# Side chains and binding in a NIPSNAP minibinder

The target is a NIPSNAP family protein from Gammaproteobacteria, with this sequence: MIYEVRRYETMPGMMPALHELMANVAMPVFEKVGMRVVGAWEPLVGDYSNVLTYVLAWESMNERAEKWDIFFSHSDWKMGRREAVKKLGKPMVSREFHFFLNPTSYSPLQ

Its binding site combines helices rich in basic and aromatic side chains with neighboring strands and loops.

The binder, a 77-residue miniprotein, starts as: MADDLTPEERAYLEVYRALVRELRRNQGGYRSPFFDDDVIEDYERDPEIRAIFMEEWRVMFPEYFGDPEAGRRRLQQ

Structure prediction before any mutation:
Amino acid sequence: MIYEVRRYETMPGMMPALHELMANVAMPVFEKVGMRVVGAWEPLVGDYSNVLTYVLAWESMNERAEKWDIFFSHSDWKMGRREAVKKLGKPMVSREFHFFLNPTSYSPLQ
Amino acid sequence: MADDLTPEERAYLEVYRALVRELRRNQGGYRSPFFDDDVIEDYERDPEIRAIFMEEWRVMFPEYFGDPEAGRRRLQQ
């Protein structure tokens, strides 16, 4: 599998709003589209208190490209994002990080 | 409609479009849930969302907001 790591740094105080958007809108749409979420994490201890990290698994880069296009076109995502921005009255994310990983031969997750 | 935009709003829309396209070009086709064509459409067509982003852009992107022409030039490099 190819693993896509995404990290969103929030504006101060916006982690609850990001969690609501992820839990109530993004995750249901991931399931409907058939996107495989490995996990989603927030910091427990450390310097990065305003960061959401989550990981998707892909069989290929083509699958990734196709399913992200479906996700962004999905009406549930579009409407949910718009409603979240209006409710919040400000943008919630200040920085985004994105990279891909291959498992090593010794990884329990392949 | 886009015709309702002030000159300042129109200038920052152009910077925003360039940032979205640069992100996709430089990040292997990465699509941001927070910087995407859909967000550009909302900016053009929804005055409430537009006002939210204009207020935050002055704080977050002073290098682009204070001089939109310089911001456009940086993105064209």

All structures and outcomes described here are predictions from a structural model, plausible but untested by experiment. Each variant makes substitutions in the incumbent, the best binder so far.

## 1. D38S/V59E

Binder D38, in helix 2, touches target K78 and forms a salt bridge with R81, while binder V59 has no lasting contact. Is predicted binding tighter or looser after D38S/V59E?

Result: Neither, really, so the starting design stays. S38 makes a backbone hydrogen bond to target R81, and binder E41 pairs with target K78, perhaps offsetting the lost bridge.

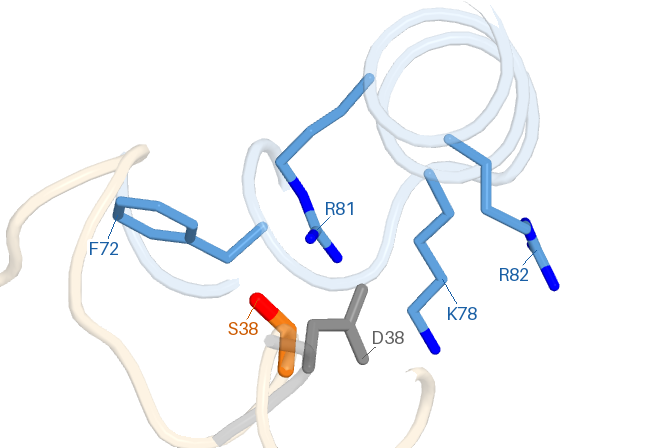
D38S beside target K78 and R81, with the old side chain gray, the new one orange and target residues blue. Dashes in these pictures mark polar contacts in a single prediction; the text goes by what most predictions agree on, which may be fewer bonds.

## 2. R31V/E41K/D42P

Binder loop residue R31 pairs with target D69 and rests against F72. In helix 2, E41 has no regular partner, while D42 bridges to target R81 and R82. How is modelled binding affected by R31V/E41K/D42P?

Result: Negatively. No reliable bound arrangement emerges. Lost salt bridges and a proline within a helix are both plausible causes.

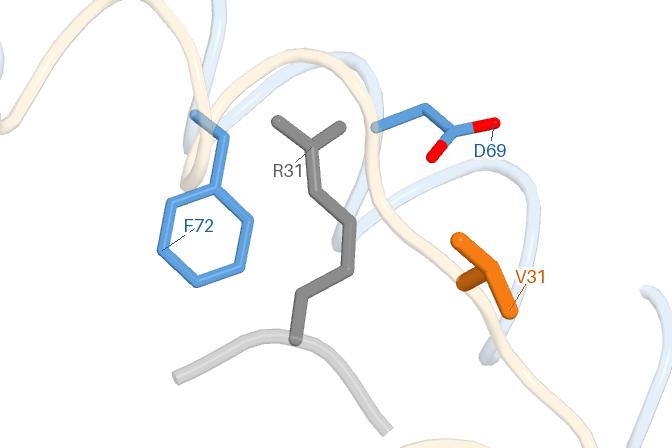
R31V, overlaid on the earlier pose, with target D69 and F72.

## 3. D38Q/I52V/M60L

Binder D38 meets target K78 and R81. In helix 3, I52 lies against target V85, G89 and K90, and M60 against target S94. Can D38Q/I52V/M60L out-bind the incumbent?

Result: No, it is predicted to tie. Q38 shifts to target F72, while V52 and L60 keep their predecessors' partners, suggesting that both positions accept similar hydrophobic side chains.

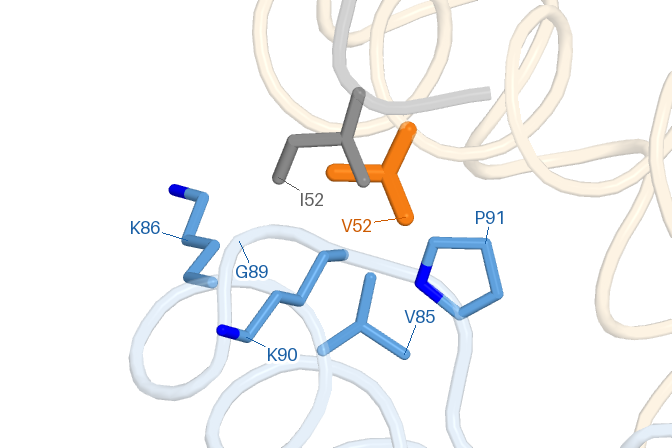
I52V with target V85, G89 and K90.

## 4. E48T/I52V/Q76R

Binder E48 touches target K86, I52 sits against target V85, G89 and K90, and Q76 lies outside the interface. Is E48T/I52V/Q76R expected to bind worse?

Result: No, about equally. T48 lets go of target K86, while V52 adds target P91. These small changes may cancel.

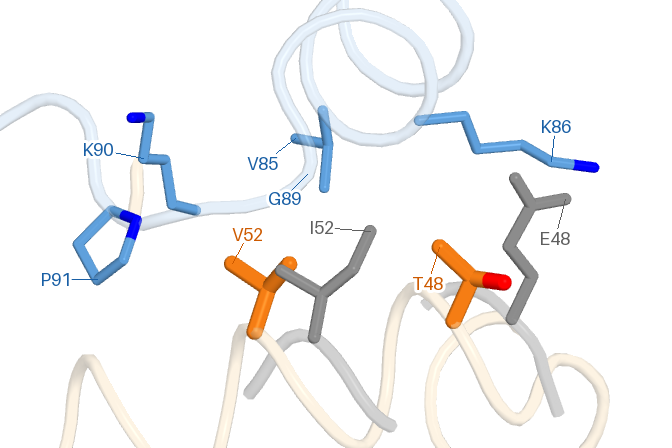
I52V and E48T near target V85, K86 and P91.

## 5. P33M/F34Q/D42K

In the binder's loop, P33 nestles against target Y8, F72 and W77, and F34 against target Y8, L18, L21 and V93. Binder D42 pairs with target R81 and R82. Does predicted binding get worse or better with P33M/F34Q/D42K?

Result: Worse, most likely, and the binder's placement is uncertain. Polar glutamine probably suits the hydrophobic patch poorly, and lysine would face arginines of like charge.

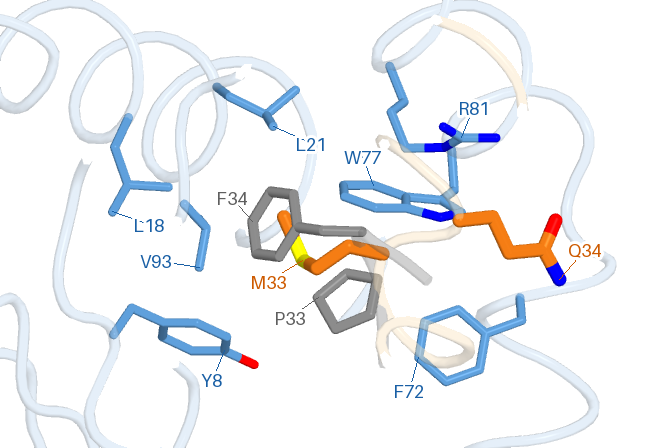
P33M and F34Q with target Y8, F72, W77 and V93.

## 6. S32K/P33R

Binder S32 hydrogen-bonds to target E96, and P33 touches target Y8, F72 and W77. Does S32K/P33R enhance binding?

Result: No, it reduces predicted binding, leaving no trustworthy complex. Long, positive side chains may fit badly where compact ones sat, particularly near the target's basic helices.

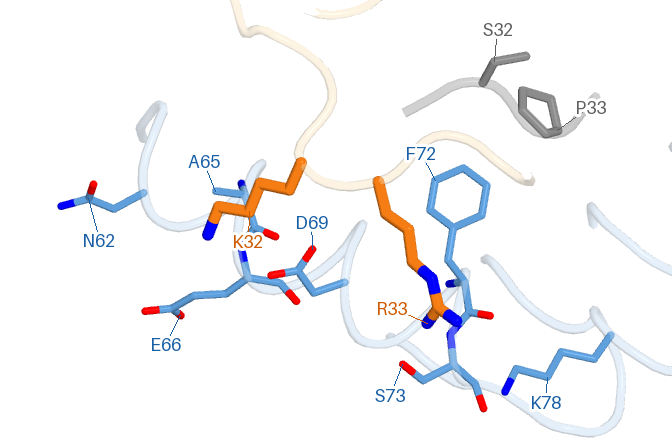
P33R and S32K, overlaid on the earlier pose, with target E66, D69 and F72.

## 7. Y30H/R31F/I52A

Binder Y30 touches target R6 and H98 and hydrogen-bonds to E96. R31 engages target D69 and F72, and I52 meets target V85, G89 and K90. Is computed binding tighter or looser after Y30H/R31F/I52A?

Result: Looser. The binder finds no convincing position. Disrupted polar bonds in the loop or reduced packing from alanine could be responsible.

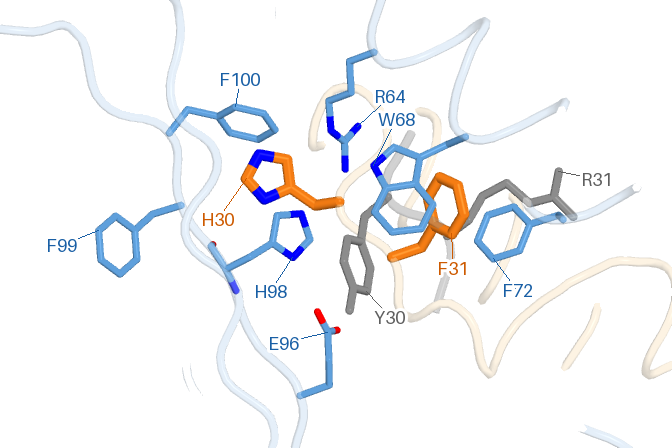
Y30H and R31F with target W68, F72, E96 and H98.

## 8. R31M/M60R

Binder R31 contacts target D69 and F72, while M60 touches target S94. How is predicted binding affected by R31M/M60R?

Result: It isn't, really. M31 lies against target W68 and F72 and makes a backbone hydrogen bond to R6. R60 gains a salt bridge to target E96, possibly compensating for the one lost at D69.

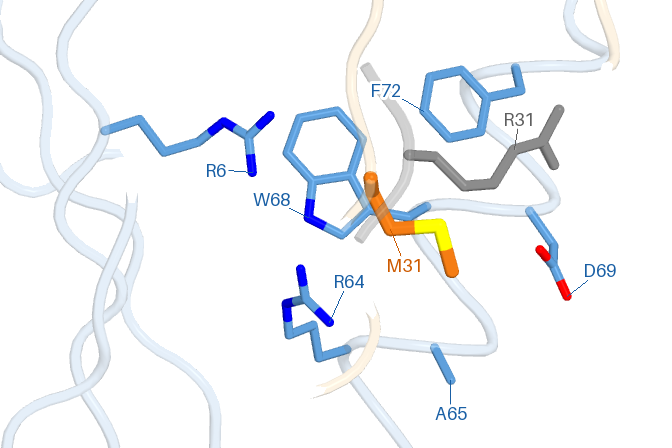
R31M with target R6, W68, D69 and F72.

## 9. Q27Y/D38N/I52V

Binder loop residue Q27 grazes target H98, D38 meets target K78 and R81, and I52 touches target V85, G89 and K90. Can Q27Y/D38N/I52V out-bind the incumbent?

Result: Yes, it can, by a large predicted margin, and it becomes the incumbent. N38 touches target F72 and hydrogen-bonds to R81, V52 keeps the same partners, and Y27 has no persistent contact. Elsewhere, binder R31 gains target W68, and E56 bonds to the backbone of target M92.

A neutral amide may suit a spot between an aromatic ring and an arginine. However, no substitution is isolated, and I52V also appears in earlier ties, so the credit belongs to the combination.

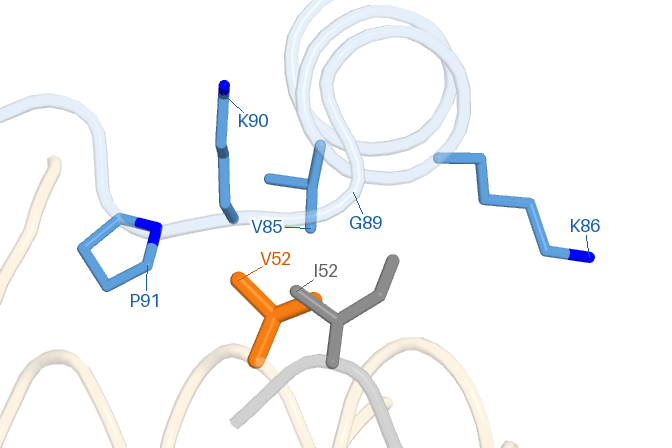
I52V with target V85, G89, K90 and P91.

## 10. R31H/D36P/F53Y

Binder R31 now engages target R6, W68, D69 and F72. D36 brushes target F72, and F53 rests on target V85. Is R31H/D36P/F53Y expected to bind worse?

Result: Yes, worse. H31 hydrogen-bonds to target D69 and R64, P36 touches target F72, and Y53 bonds to target R81. These contacts apparently fail to replace those lost, including arginine's salt bridge and aromatic packing.

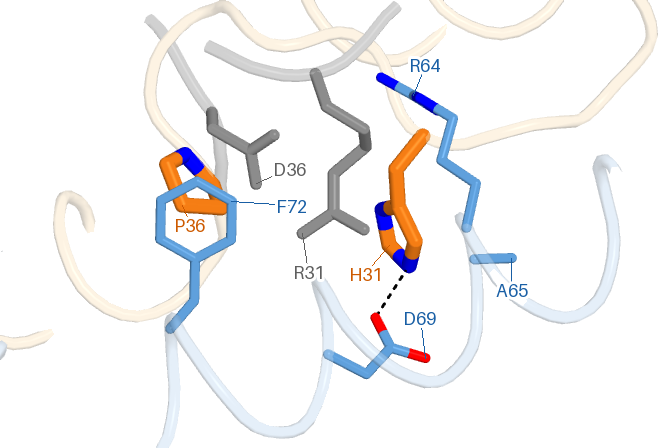
R31H and D36P with target R64, D69 and F72, the old binder overlaid on the new pose.

## 11. S32D/D42E/V52F

Binder S32 bonds to target E96, D42 pairs with target R81 and R82, and V52 meets target V85, G89 and K90. Does modelled binding get worse or better with S32D/D42E/V52F?

Result: Much worse, most likely, with no dependable docking. Aspartate may repel target E96, phenylalanine may crowd the target's loop, and the longer glutamate may misalign the salt bridges.

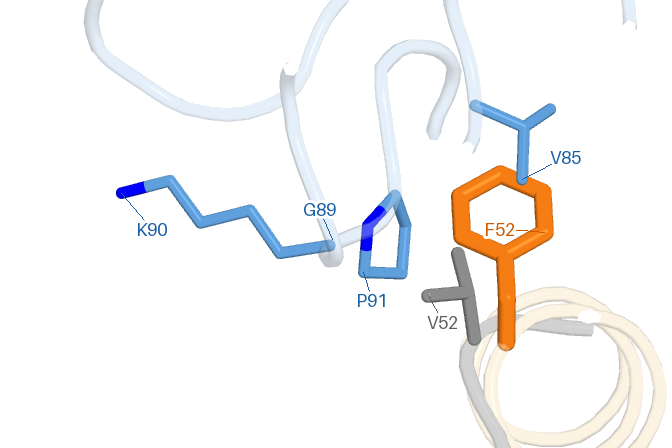
V52F with target V85, G89, K90 and P91.

## 12. N38D/V52I/V59E

Binder N38 contacts target F72 and R81, and V52 touches target V85, G89 and K90. In this incumbent, V59 of helix 3 reaches target M11 and S94. Does N38D/V52I/V59E enhance binding?

Result: No, it sharply reduces predicted binding, and the new contacts are uncertain. Reverting positions 38 and 52 may undo the earlier gain, although the added charge at 59 could contribute.

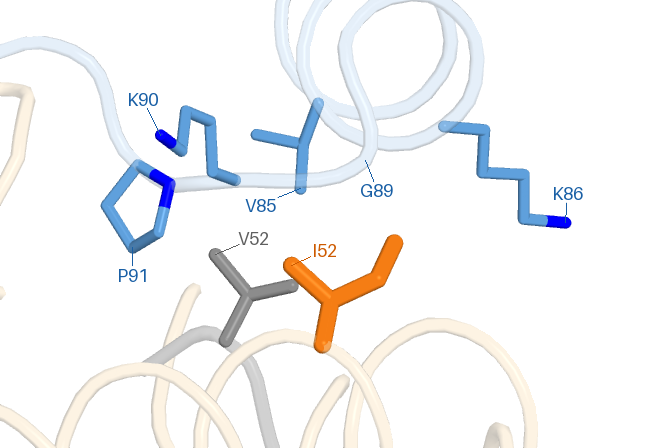
V52I with target V85, K86, G89 and K90.

## 13. F34M/V52W

Binder F34 sits among target Y8, L21, M92 and V93, and V52 against target V85, G89 and K90. Is predicted binding tighter or looser after F34M/V52W?

Result: Far looser. The complex has no well-defined arrangement. Flexible methionine may fill the ring's space poorly, and tryptophan may be too bulky for valine's place.

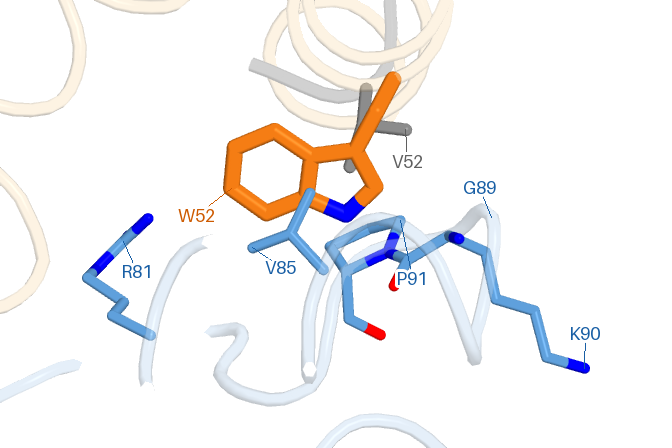
V52W with target R81, V85 and P91.

## 14. Y16A/N38S

Binder Y16, in helix 1, has no regular target partner, while N38 touches target F72 and bonds to R81. How is computed binding affected by Y16A/N38S?

Result: It isn't, really, and the incumbent stays. S38 still hydrogen-bonds to target R81, while binder D36 settles against target F72. Another small polar residue seems adequate at 38.

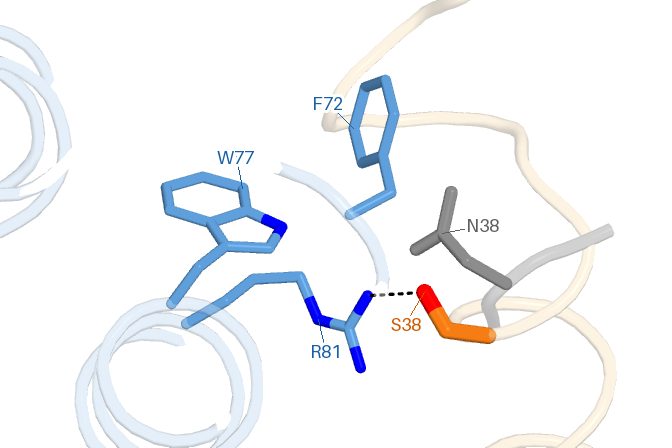
N38S with target F72, W77 and R81.

## 15. D37E/E69A

Neither binder D37, in helix 2, nor binder E69, in helix 5, consistently touches the target. Can D37E/E69A out-bind the incumbent?

Result: No, the prediction is a tie. Both replacements also stay outside the interface, which probably explains the tolerance despite small contact shifts elsewhere.

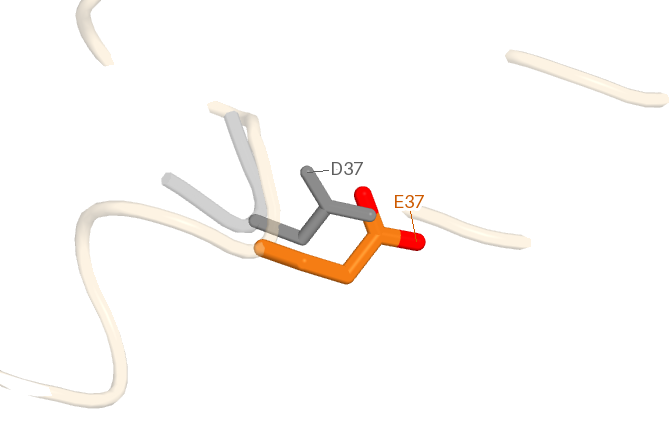
D37E, with no target residue near enough to draw.

## 16. V59E/R72L

Binder V59 touches target M11 and S94, while binder R72, in helix 5, has no lasting contact. Is V59E/R72L expected to bind worse?

Result: No, about equally, and it is not carried forward. E59 still meets target M11 and S94, perhaps because glutamate's methylene groups can stand in for valine.

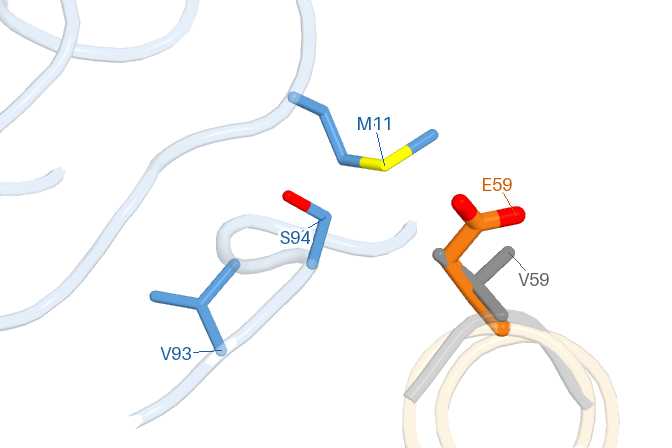
V59E with target M11, V93 and S94.

## 17. Y12F/V59E

Binder Y12 lies in helix 1, outside the interface, and V59 rests against target M11 and S94. Does predicted binding get worse or better with Y12F/V59E?

Result: Much worse, most likely. The binder cannot be placed reliably, so contacts offer no explanation. Because V59E is tolerated alongside R72L, suspicion falls on Y12F or the pairing. The tyrosine hydroxyl might support the binder's fold.

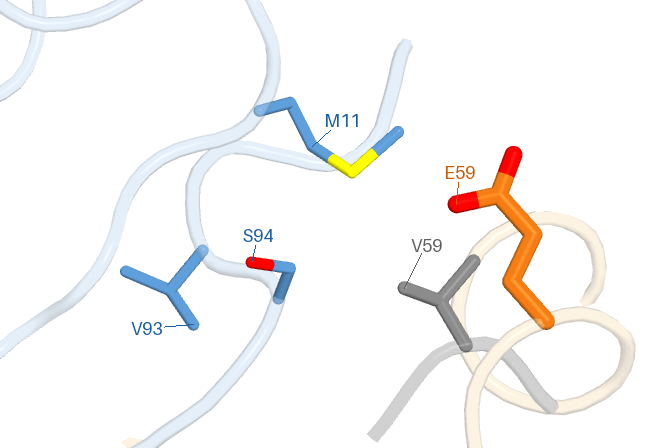
V59E, overlaid on the earlier pose, with target M11, V93 and S94.

## 18. A11L/V20M

Binder A11 and V20 both sit in helix 1 without persistent target contacts. Does A11L/V20M enhance binding?

Result: Yes, it enhances predicted binding and becomes the incumbent. Neither new side chain engages the target, so the effect is presumably indirect, perhaps through packing within the binder. Binder P33 gains a backbone hydrogen bond to target R81, F34 reaches target E96, and D36 meets target F72, although some other loop contacts disappear.

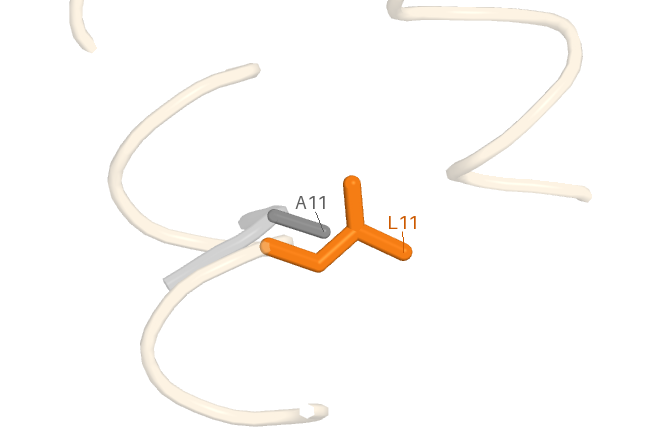
A11L, with no target residue close enough to show.

## 19. R31P/S32D/M60L

Binder R31 engages target R6, W68, D69 and F72. S32 bonds to target E96, and M60 touches target V93 and S94. Is modelled binding tighter or looser after R31P/S32D/M60L?

Result: Far looser. P31 meets target R64 and A65 instead, D32 only skims target H98, and binder P33 loses target W77 and R81. L60 keeps its partners and adds target R95. The loop substitutions are the likelier cause, since proline removes a salt bridge and aspartate may repel target E96.

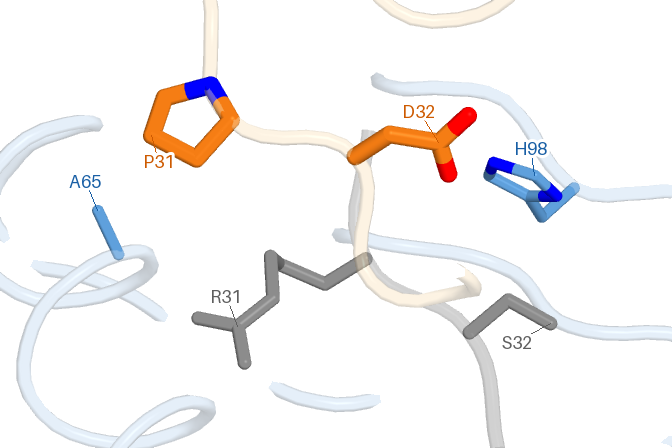
R31P and S32D with target A65 and H98, the old binder overlaid on the new pose.

## The final design

The best design is variant 18, which carries A11L/V20M/Q27Y/D38N/I52V relative to the start. It is predicted to bind far better than the starting design, with moderate confidence in the modelled interface.

Final sequence: MADDLTPEERLYLEVYRALMRELRRNYGGYRSPFFDDNVIEDYERDPEIRAVFMEEWRVMFPEYFGDPEAGRRRLQQ

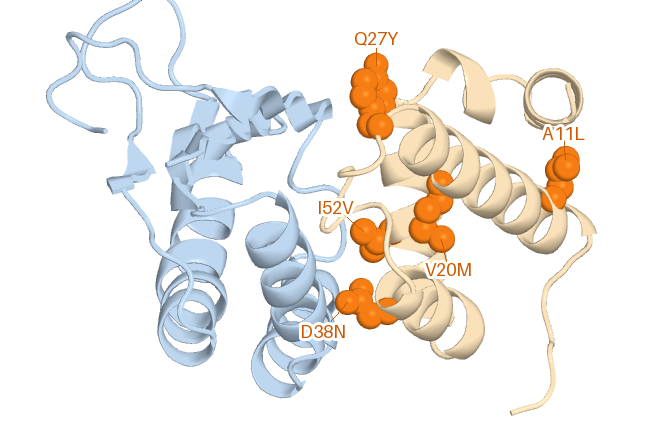
The whole final complex, with the target pale blue, the binder pale orange and side chains that differ from the start as orange spheres.

## What this target wants

The predictions favor preserving the binder loop from 30 to 34. Y30 lies against target H98, and R31 combines a salt bridge to target D69 with packing against W68 and F72. Small, neutral S32 bonds to target E96. P33 and F34 supply nonpolar surfaces for target F72, W77, Y8 and V93. The only tolerated change in this stretch is methionine at 31, tested with M60R.

Facing the target's basic helical surface, the favored binder has a small, neutral polar residue at 38, asparagine or serine, and keeps D42 and D46 opposite target R82 and K86. Helix 3 contributes hydrophobic contacts through I49, V52 and F53 around target V85, and through V59 and M60 near target S94. Away from the interface, the predictions favor L11 with M20, and keeping Y12 is prudent.

Features to avoid, on these predictions, are charge at 32, replacement of P33, F34 or D42, and alanine or large aromatics at 52. Each appears only alongside other substitutions, so its individual cost remains an inference.